Student: The target is a ribosomal protein bS18 alanine N-acetyltransferase from Gemmatimonadota, possibly just one domain of it.

Target sequence: MTAVRPAIRRATRDDVPRVVEIERSSFSDPWTPGAFRSAADEERLDFLVAEHEGRVVGYSVSWGVVDQAELANLAVAADARGLGIGGQLLDAAMALAREAGCESMHLEVRESNVAARALYGSRGFAEVGRRRRYYRAPVEDALVLRAEIVAG

Starting binder, a 65-residue minibinder: MSPKEEKMRRFIPLLVKQIVREARNAGLTEDVEVVLRLPFFTVTIHIEASGEYEVEIERNEDDDQ

The two are predicted to dock like this:
Amino acid sequence: MTAVRPAIRRATRDDVPRVVEIERSSFSDPWTPGAFRSAADEERLDFLVAEHEGRVVGYSVSWGVVDQAELANLAVAADARGLGIGGQLLDAAMALAREAGCESMHLEVRESNVAARALYGSRGFAEVGRRRRYYRAPVEDALVLRAEIVAG
Amino acid sequence: MSPKEEKMRRFIPLLVKQIVREARNAGLTEDVEVVLRLPFFTVTIHIEASGEYEVEIERNEDDDQ
Repeated sequence: MTAVRPAIRRATRDDVPRVVEIERSSFSDPWTPGAFRSAADEERLDFLVAEHEGRVVGYSVSWGVVDQAELANLAVAADARGLGIGGQLLDAAMALAREAGCESMHLEVRESNVAARALYGSRGFAEVGRRRRYYRAPVEDALVLRAEIVAG
Repeated sequence: MSPKEEKMRRFIPLLVKQIVREARNAGLTEDVEVVLRLPFFTVTIHIEASGEYEVEIERNEDDDQ
């Protein structure tokens, strides 16, 4: 019930094995280890990890170009879900995008992913489109969600 | 192309334009090469001192290890 306060920081290559472990347990079409290594090495991408009790328990990958940001990946280890960690990662990603001058953030989410949709909705994301049969294993539509992130 | 690769590919042209703009603003005195090693793609930008540029985009090999 009580939210925890993880330490959120930029990922390094040393985090990749643990991130891959979480990714493989979270998604049917996971990012490759090489993709995460590239994300850890490229400063133009915002690859964040959440540490709780000395362990990485979640991560996000996002980026901004000009005035638009994209959340490309967000996951929390199964045994650390329900503690507010996903929301804190999302808040950090949105803050970095806002600092970079982005005015909006977009993402895709499985239509059936009720928990993720609830999280995104709580942060101002609203449906702006749909990509039919976008996901595989199983085949499923994606909702395209958008939030405004301009500084108030 | 998978959904995750398609998402990255969509932003490459914007990233390239931003990098070229930054290089031009910093003042070019010689040809430069910028290599972006991104998830799923490697992008090579060849920027001439004149400000003209060319881009090569190559899909990375899968790495399951």

What does the site look like?

Tutor: It spans helix, strand and loop. The target offers aromatic and nonpolar surfaces at W31, A35, L45, W63, V65 and Y134, among charged residues such as D29, R44, D67, E70 and E108. The binder meets it mainly with its first helix and the loop carrying P39 and F40. All structures and binding outcomes here are computed, and none has experimental support.

Student: Each trial changes the running best, initially the starting binder. What does K4Q+E6I do to the strength of the complex?

Tutor: Nothing notable is predicted. Binder Q4 keeps a hydrogen bond to the backbone of target D29 but, being neutral, loses the salt bridge. I6 rests against target Y134, which E6 only grazes, so a loss and a gain may cancel.

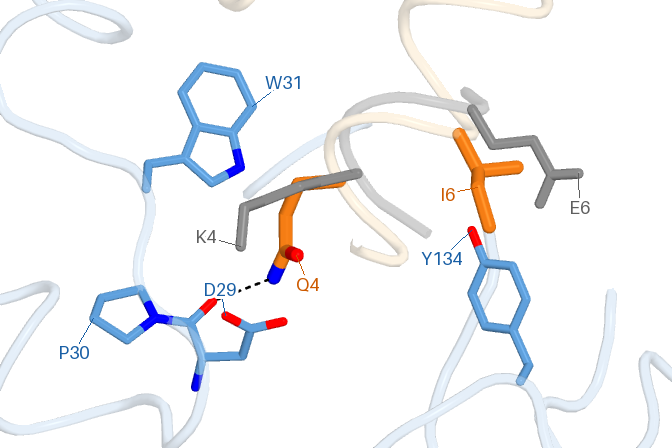
K4Q+E6I near target D29, W31 and Y134, with old side chains gray, new ones orange and target residues blue. These views use one predicted model apiece and draw its polar contacts as dashes; some don't hold up in repeat predictions, and the text doesn't count them.

Student: For R37Q+D64T, which way does binding move?

Tutor: Neither way, in the prediction. Both binder positions only skim the target before and after, 37 near S38 and E42, and 64 near R24 and P33.

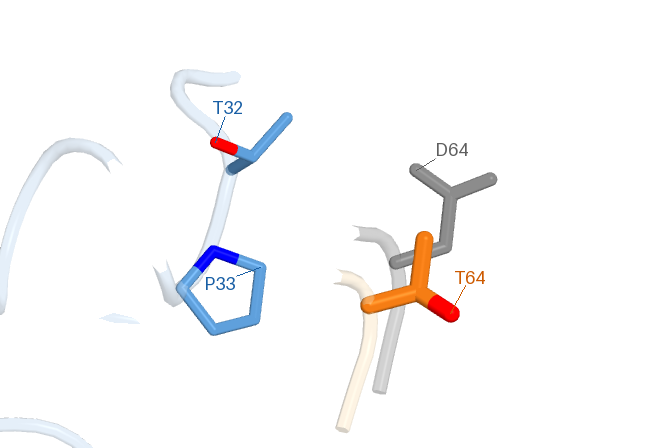
D64T beside target T32 and P33.

Student: True or false: E22N+L36I would cost the binder some binding.

Tutor: False; predicted binding is retained. The binder's helix loses a faint contact between E22 and target R44, while I36, in the first strand, stays as peripheral as the leucine.

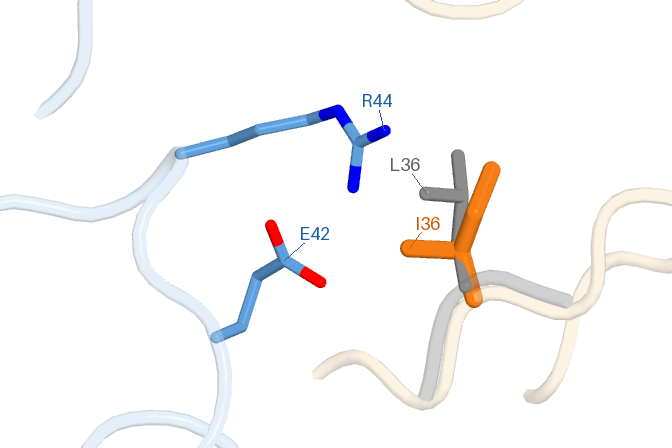
L36I beside target E42 and R44.

Student: Is P3L+F11D an improvement?

Tutor: No, a large predicted regression, with no reliable placement on the target. In the running best, binder P3 lies against target Y134, and binder F11 against target W63. Aspartate puts a charge where an aromatic ring meets tryptophan, a plausible cause, though P3L may contribute.

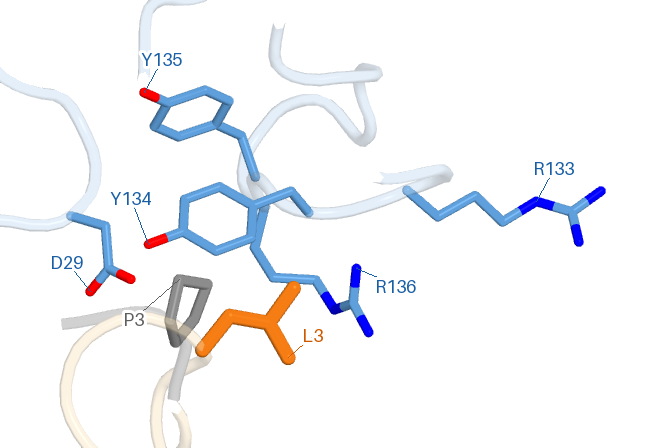
P3L with target D29, Y134, Y135 and R136.

Student: How does L38A+D64E affect the strength of the complex?

Tutor: It is predicted to weaken it. Binder A38 hydrogen-bonds through the backbone to target S38 but gives up the leucine's contact with target E42. Binder E64 gains a salt bridge to target R24, while binder K4 trades its bridge with target D29 for one with target E23. New polar contacts need not bring a net gain.

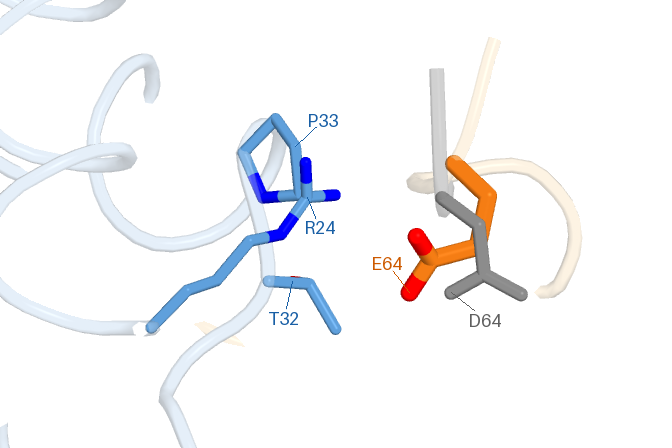
D64E with target R24, T32 and P33.

Student: In which direction does K7P+L14R take binding?

Tutor: Sharply upward in the prediction, making this the running best. Both changes lie in the first helix. Binder P7 still touches target W63 and E70, though the lysine's salt bridges to target E70 and E108 disappear. Binder R14 keeps the leucine's contact with target V65, adds hydrogen bonds to that residue's backbone and to target Q68, and forms a salt bridge with target D67.

Arginine seems well suited, with a long nonpolar stem and a charged tip. Proline usually disrupts helices but may be tolerated this near the helix's start. Binder S2 also gains a hydrogen bond to target D29. Neither change can be credited alone.

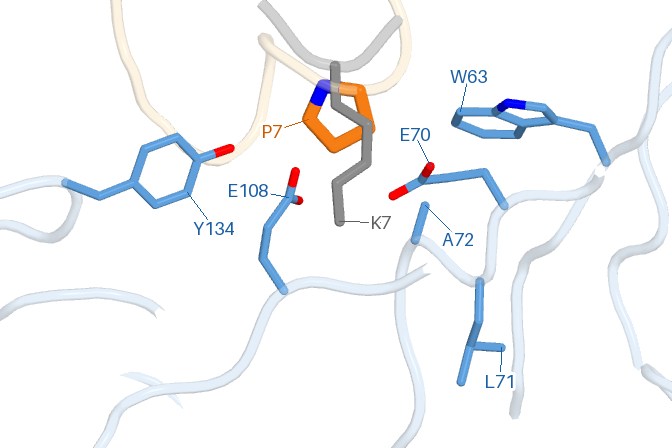
K7P with target W63, E70, A72 and E108.

Student: True or false: on this new background, K4Q+E6I would cost binding.

Tutor: False; binding is again expected to hold. Binder Q4 keeps contact with target W31, but positions 2 and 4 lose their bonds to target D29. I6 meets target Y134, as E6 now does too.

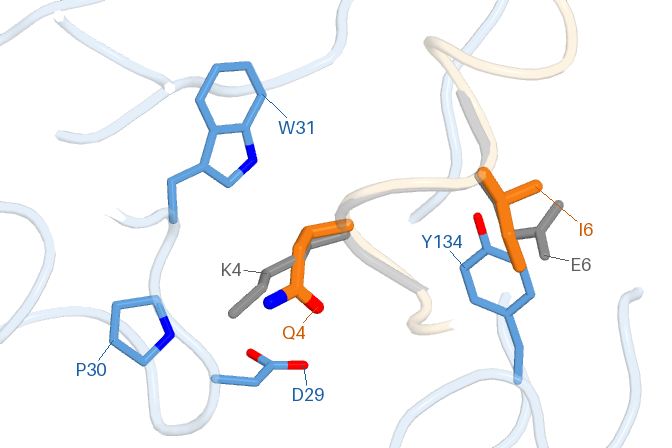
K4Q+E6I with target D29, P30, W31 and Y134.

Student: Does F11Y+R37G improve binding?

Tutor: No; modelled binding is neither better nor worse. Binder Y11 covers target L45, W63 and V65 just as phenylalanine does, suggesting room for the hydroxyl. Binder position 37 remains at the fringe.

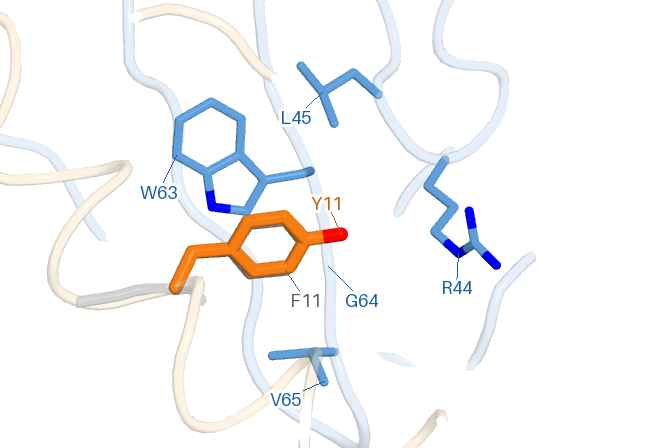
F11Y with target L45, W63 and V65.

Student: What does L36M+F40E do to the complex?

Tutor: It greatly weakens predicted binding, leaving no dependable binding arrangement. Binder L36 hardly reaches the target, whereas loop residue F40 nestles against target W31 and A35. A carboxylate on that nonpolar patch is the likelier problem.

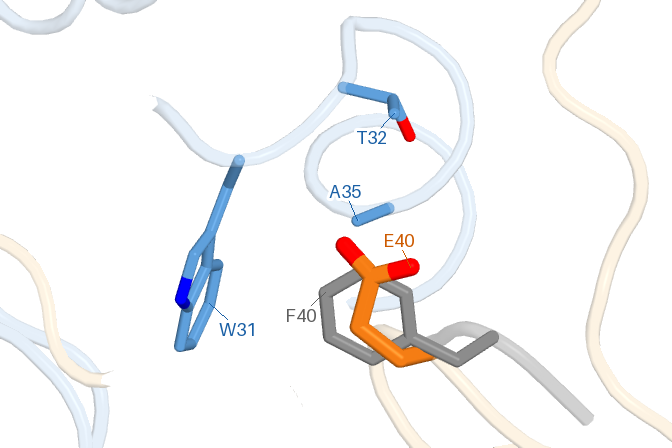
F40E with target W31, T32 and A35.

Student: For K4Y+R37Y, which way does binding go?

Tutor: Downward, by prediction. Binder Y4 still touches target D29 and W31 but loses the salt bridge and the hydrogen bond to target P30's backbone. Glutamine loses those too, without an overall penalty alongside E6I, so tyrosine's bulk or the peripheral Y37 may matter.

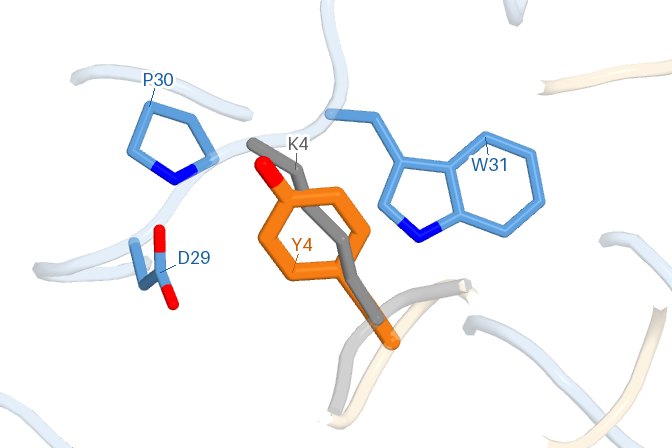
K4Y with target D29, P30 and W31.

Student: True or false: S2L+Q65R would sacrifice some binding.

Tutor: False; computed binding is preserved. Binder L2 cannot make serine's hydrogen bond to target D29, which appears dispensable here. At the binder's other end, R65 only brushes target P33 and R37, like the glutamine.

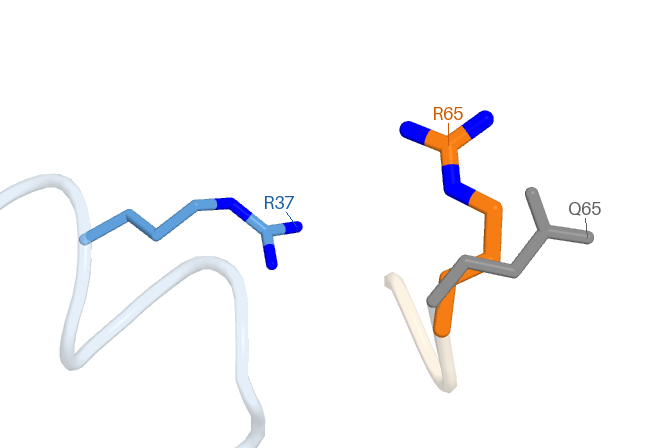
Q65R beside target R37.

Student: Is E6I+R37G an improvement?

Tutor: Yes, a predicted improvement, and it becomes the running best. Binder I6 offers target Y134 a nonpolar side chain in place of an acid, which should suit the ring. G37 stays marginal. Elsewhere, binder K4 gains contact with target P30 and binder D64 hydrogen-bonds to target R24, while binder P7 leaves target E70. Each change also appears in neutral pairings, so the contacts don't settle why this combination helps.

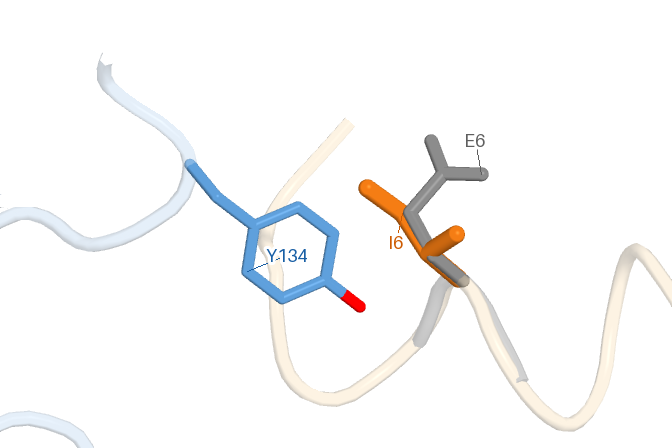
E6I beside target Y134.

Student: What does R14E+L15I do to binding strength?

Tutor: It is predicted to weaken it severely, and the binder has no convincing position. Glutamate replaces binder R14's attraction to target D67 with likely repulsion and cannot donate its hydrogen bond to target V65. Binder L15 has little target contact, but its replacement could also matter.

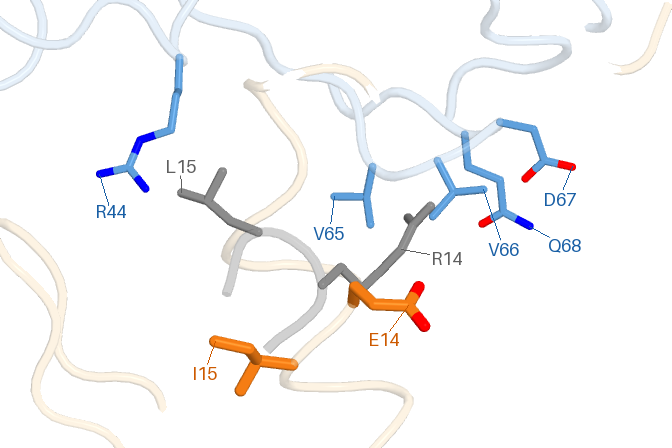
R14E+L15I with target R44, V65, D67 and Q68.

Student: Which direction does binding take with F11M+Q65E?

Tutor: Downward, in the model. Binder M11 still reaches target W63 and V65, but a flexible chain may cover them less well than a ring. The binder's tail also loosens: E65 loses steady contact, D63 its salt bridge to target R37, and D64 its bond to target R24. Either change could be responsible.

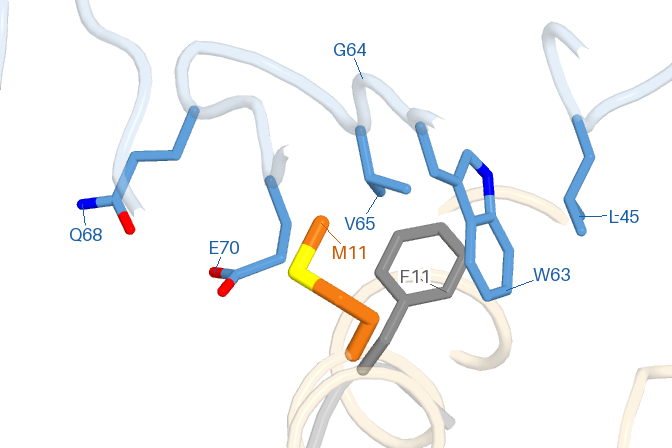
F11M with target W63, G64, V65 and E70.

Student: True or false: E22Y+F40W would cost binding.

Tutor: True; the predicted loss is large, and the placement becomes uncertain. Tyrosine removes the charge behind the salt bridge binder E22 now makes with target R44. Tryptophan may be too large for binder F40's place by target W31 and A35.

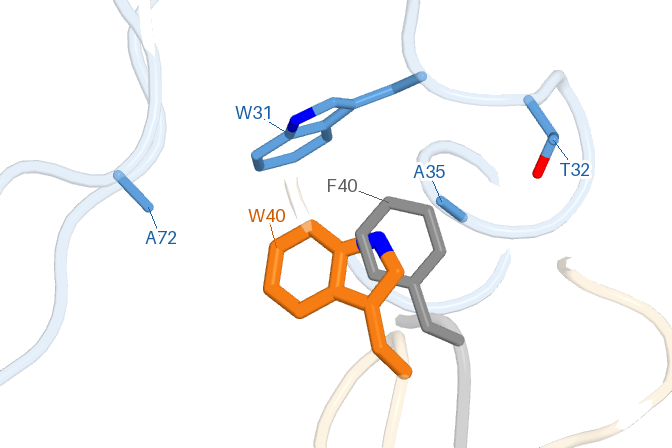
F40W with target W31, T32, A35 and A72.

Student: Does I19L+D64K improve matters?

Tutor: No, it is a major predicted regression, without a trustworthy complex. In the running best, binder I19 leans on target R44, and binder D64 has a backbone hydrogen bond with target R24. Leucine may alter the helix's fit, or lysine may repel R24; the trial cannot separate them.

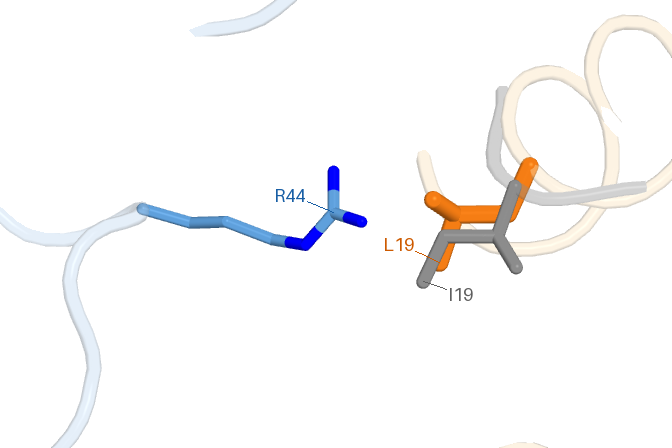
I19L near target R44, with the variant laid onto the earlier design's pose.

Student: What effect does I6T+F40Y have on the complex?

Tutor: It weakens it greatly, by prediction. Binder T6 still touches target Y134, with less nonpolar surface. Binder Y40 hydrogen-bonds to the backbone of target T32 and stays by A35, but loses W31. Binder S2 and D64 also lose their hydrogen bonds. The hydroxyl may draw the ring out of place, although I6T could share the blame.

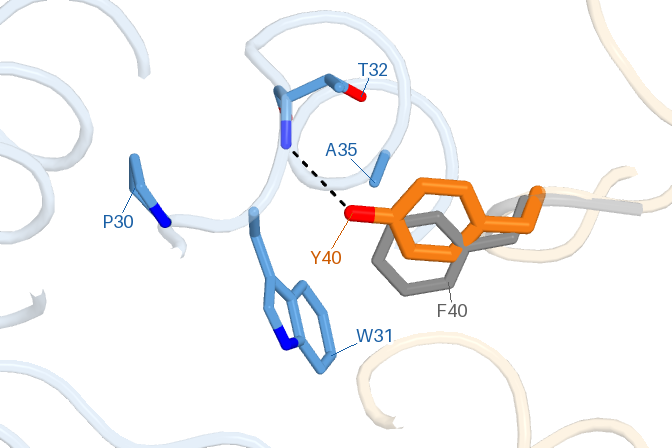
F40Y with target P30, W31, T32 and A35.

Student: For P7I+L38K, which way does binding shift?

Tutor: Steeply downward in the prediction, with no credible placement. Binder P7 sits against target W63, and isoleucine may change that fit or the helix's shape. Binder L38 only grazes target S38 and E42, so the contacts say little about the lysine.

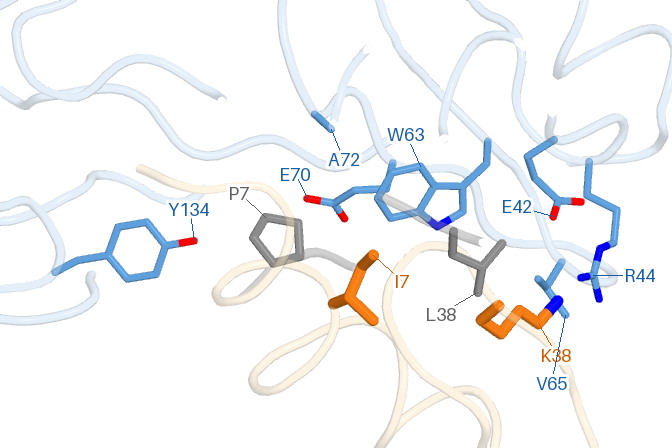
P7I+L38K with target E42, R44, W63 and E70.

Student: True or false: F11Y+L15N would lose binding.

Tutor: True; much of the predicted binding goes, along with any firm placement. Binder F11 covers target W63, G64 and V65, but tyrosine is tolerated there in the earlier trial, which points toward L15N. Although L15 scarcely meets the target, it may support the binder's own fold.

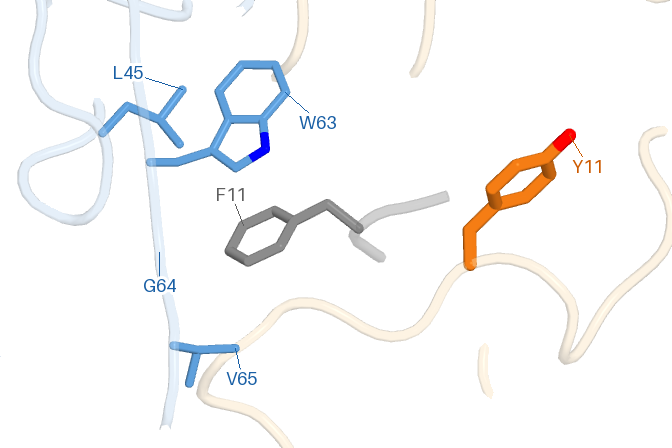
F11Y with target L45, W63, G64 and V65, with the variant laid onto the earlier design's pose.

Student: Which design is best overall?

Tutor: The one carrying K7P+L14R and E6I+R37G. Its interface is confidently modelled, and its predicted binding is far better than the starting binder's.

Final sequence: MSPKEIPMRRFIPRLVKQIVREARNAGLTEDVEVVLGLPFFTVTIHIEASGEYEVEIERNEDDDQ

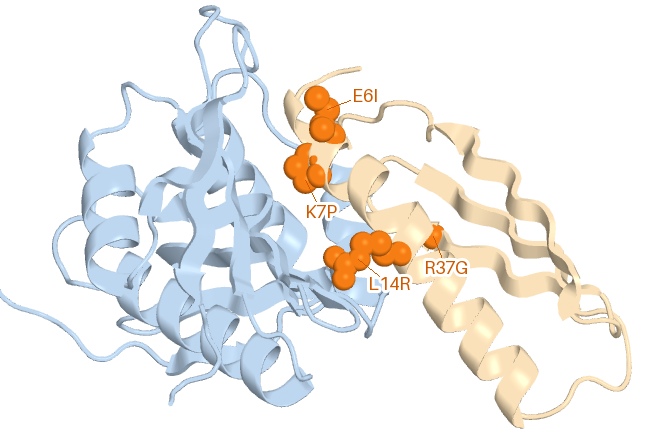
The whole final complex, with the target pale blue, the binder pale orange and side chains that differ from the start as orange spheres.

Student: What does this target want from a binder?

Tutor: The predictions favor a helix that lays nonpolar side chains along the target: binder P3 and I6 at target Y134, P7 and M8 at target W63, and phenylalanine or perhaps tyrosine at 11 across target W63 and V65. They favor arginine at 14, reaching target D67 and the backbone of V65, with binder I19 and E22 retained by target R44. In the loop, binder P39 and F40 cover target W31 and A35, and every variant replacing that phenylalanine fares far worse.

They argue against acids at binder positions 11, 14 and 40, against replacing L15, and against trading nonpolar contact for a hydrogen bond at 40. Binder positions 2 and 37 look more forgiving. Because the changes come in pairs, these preferences for individual positions remain inferences.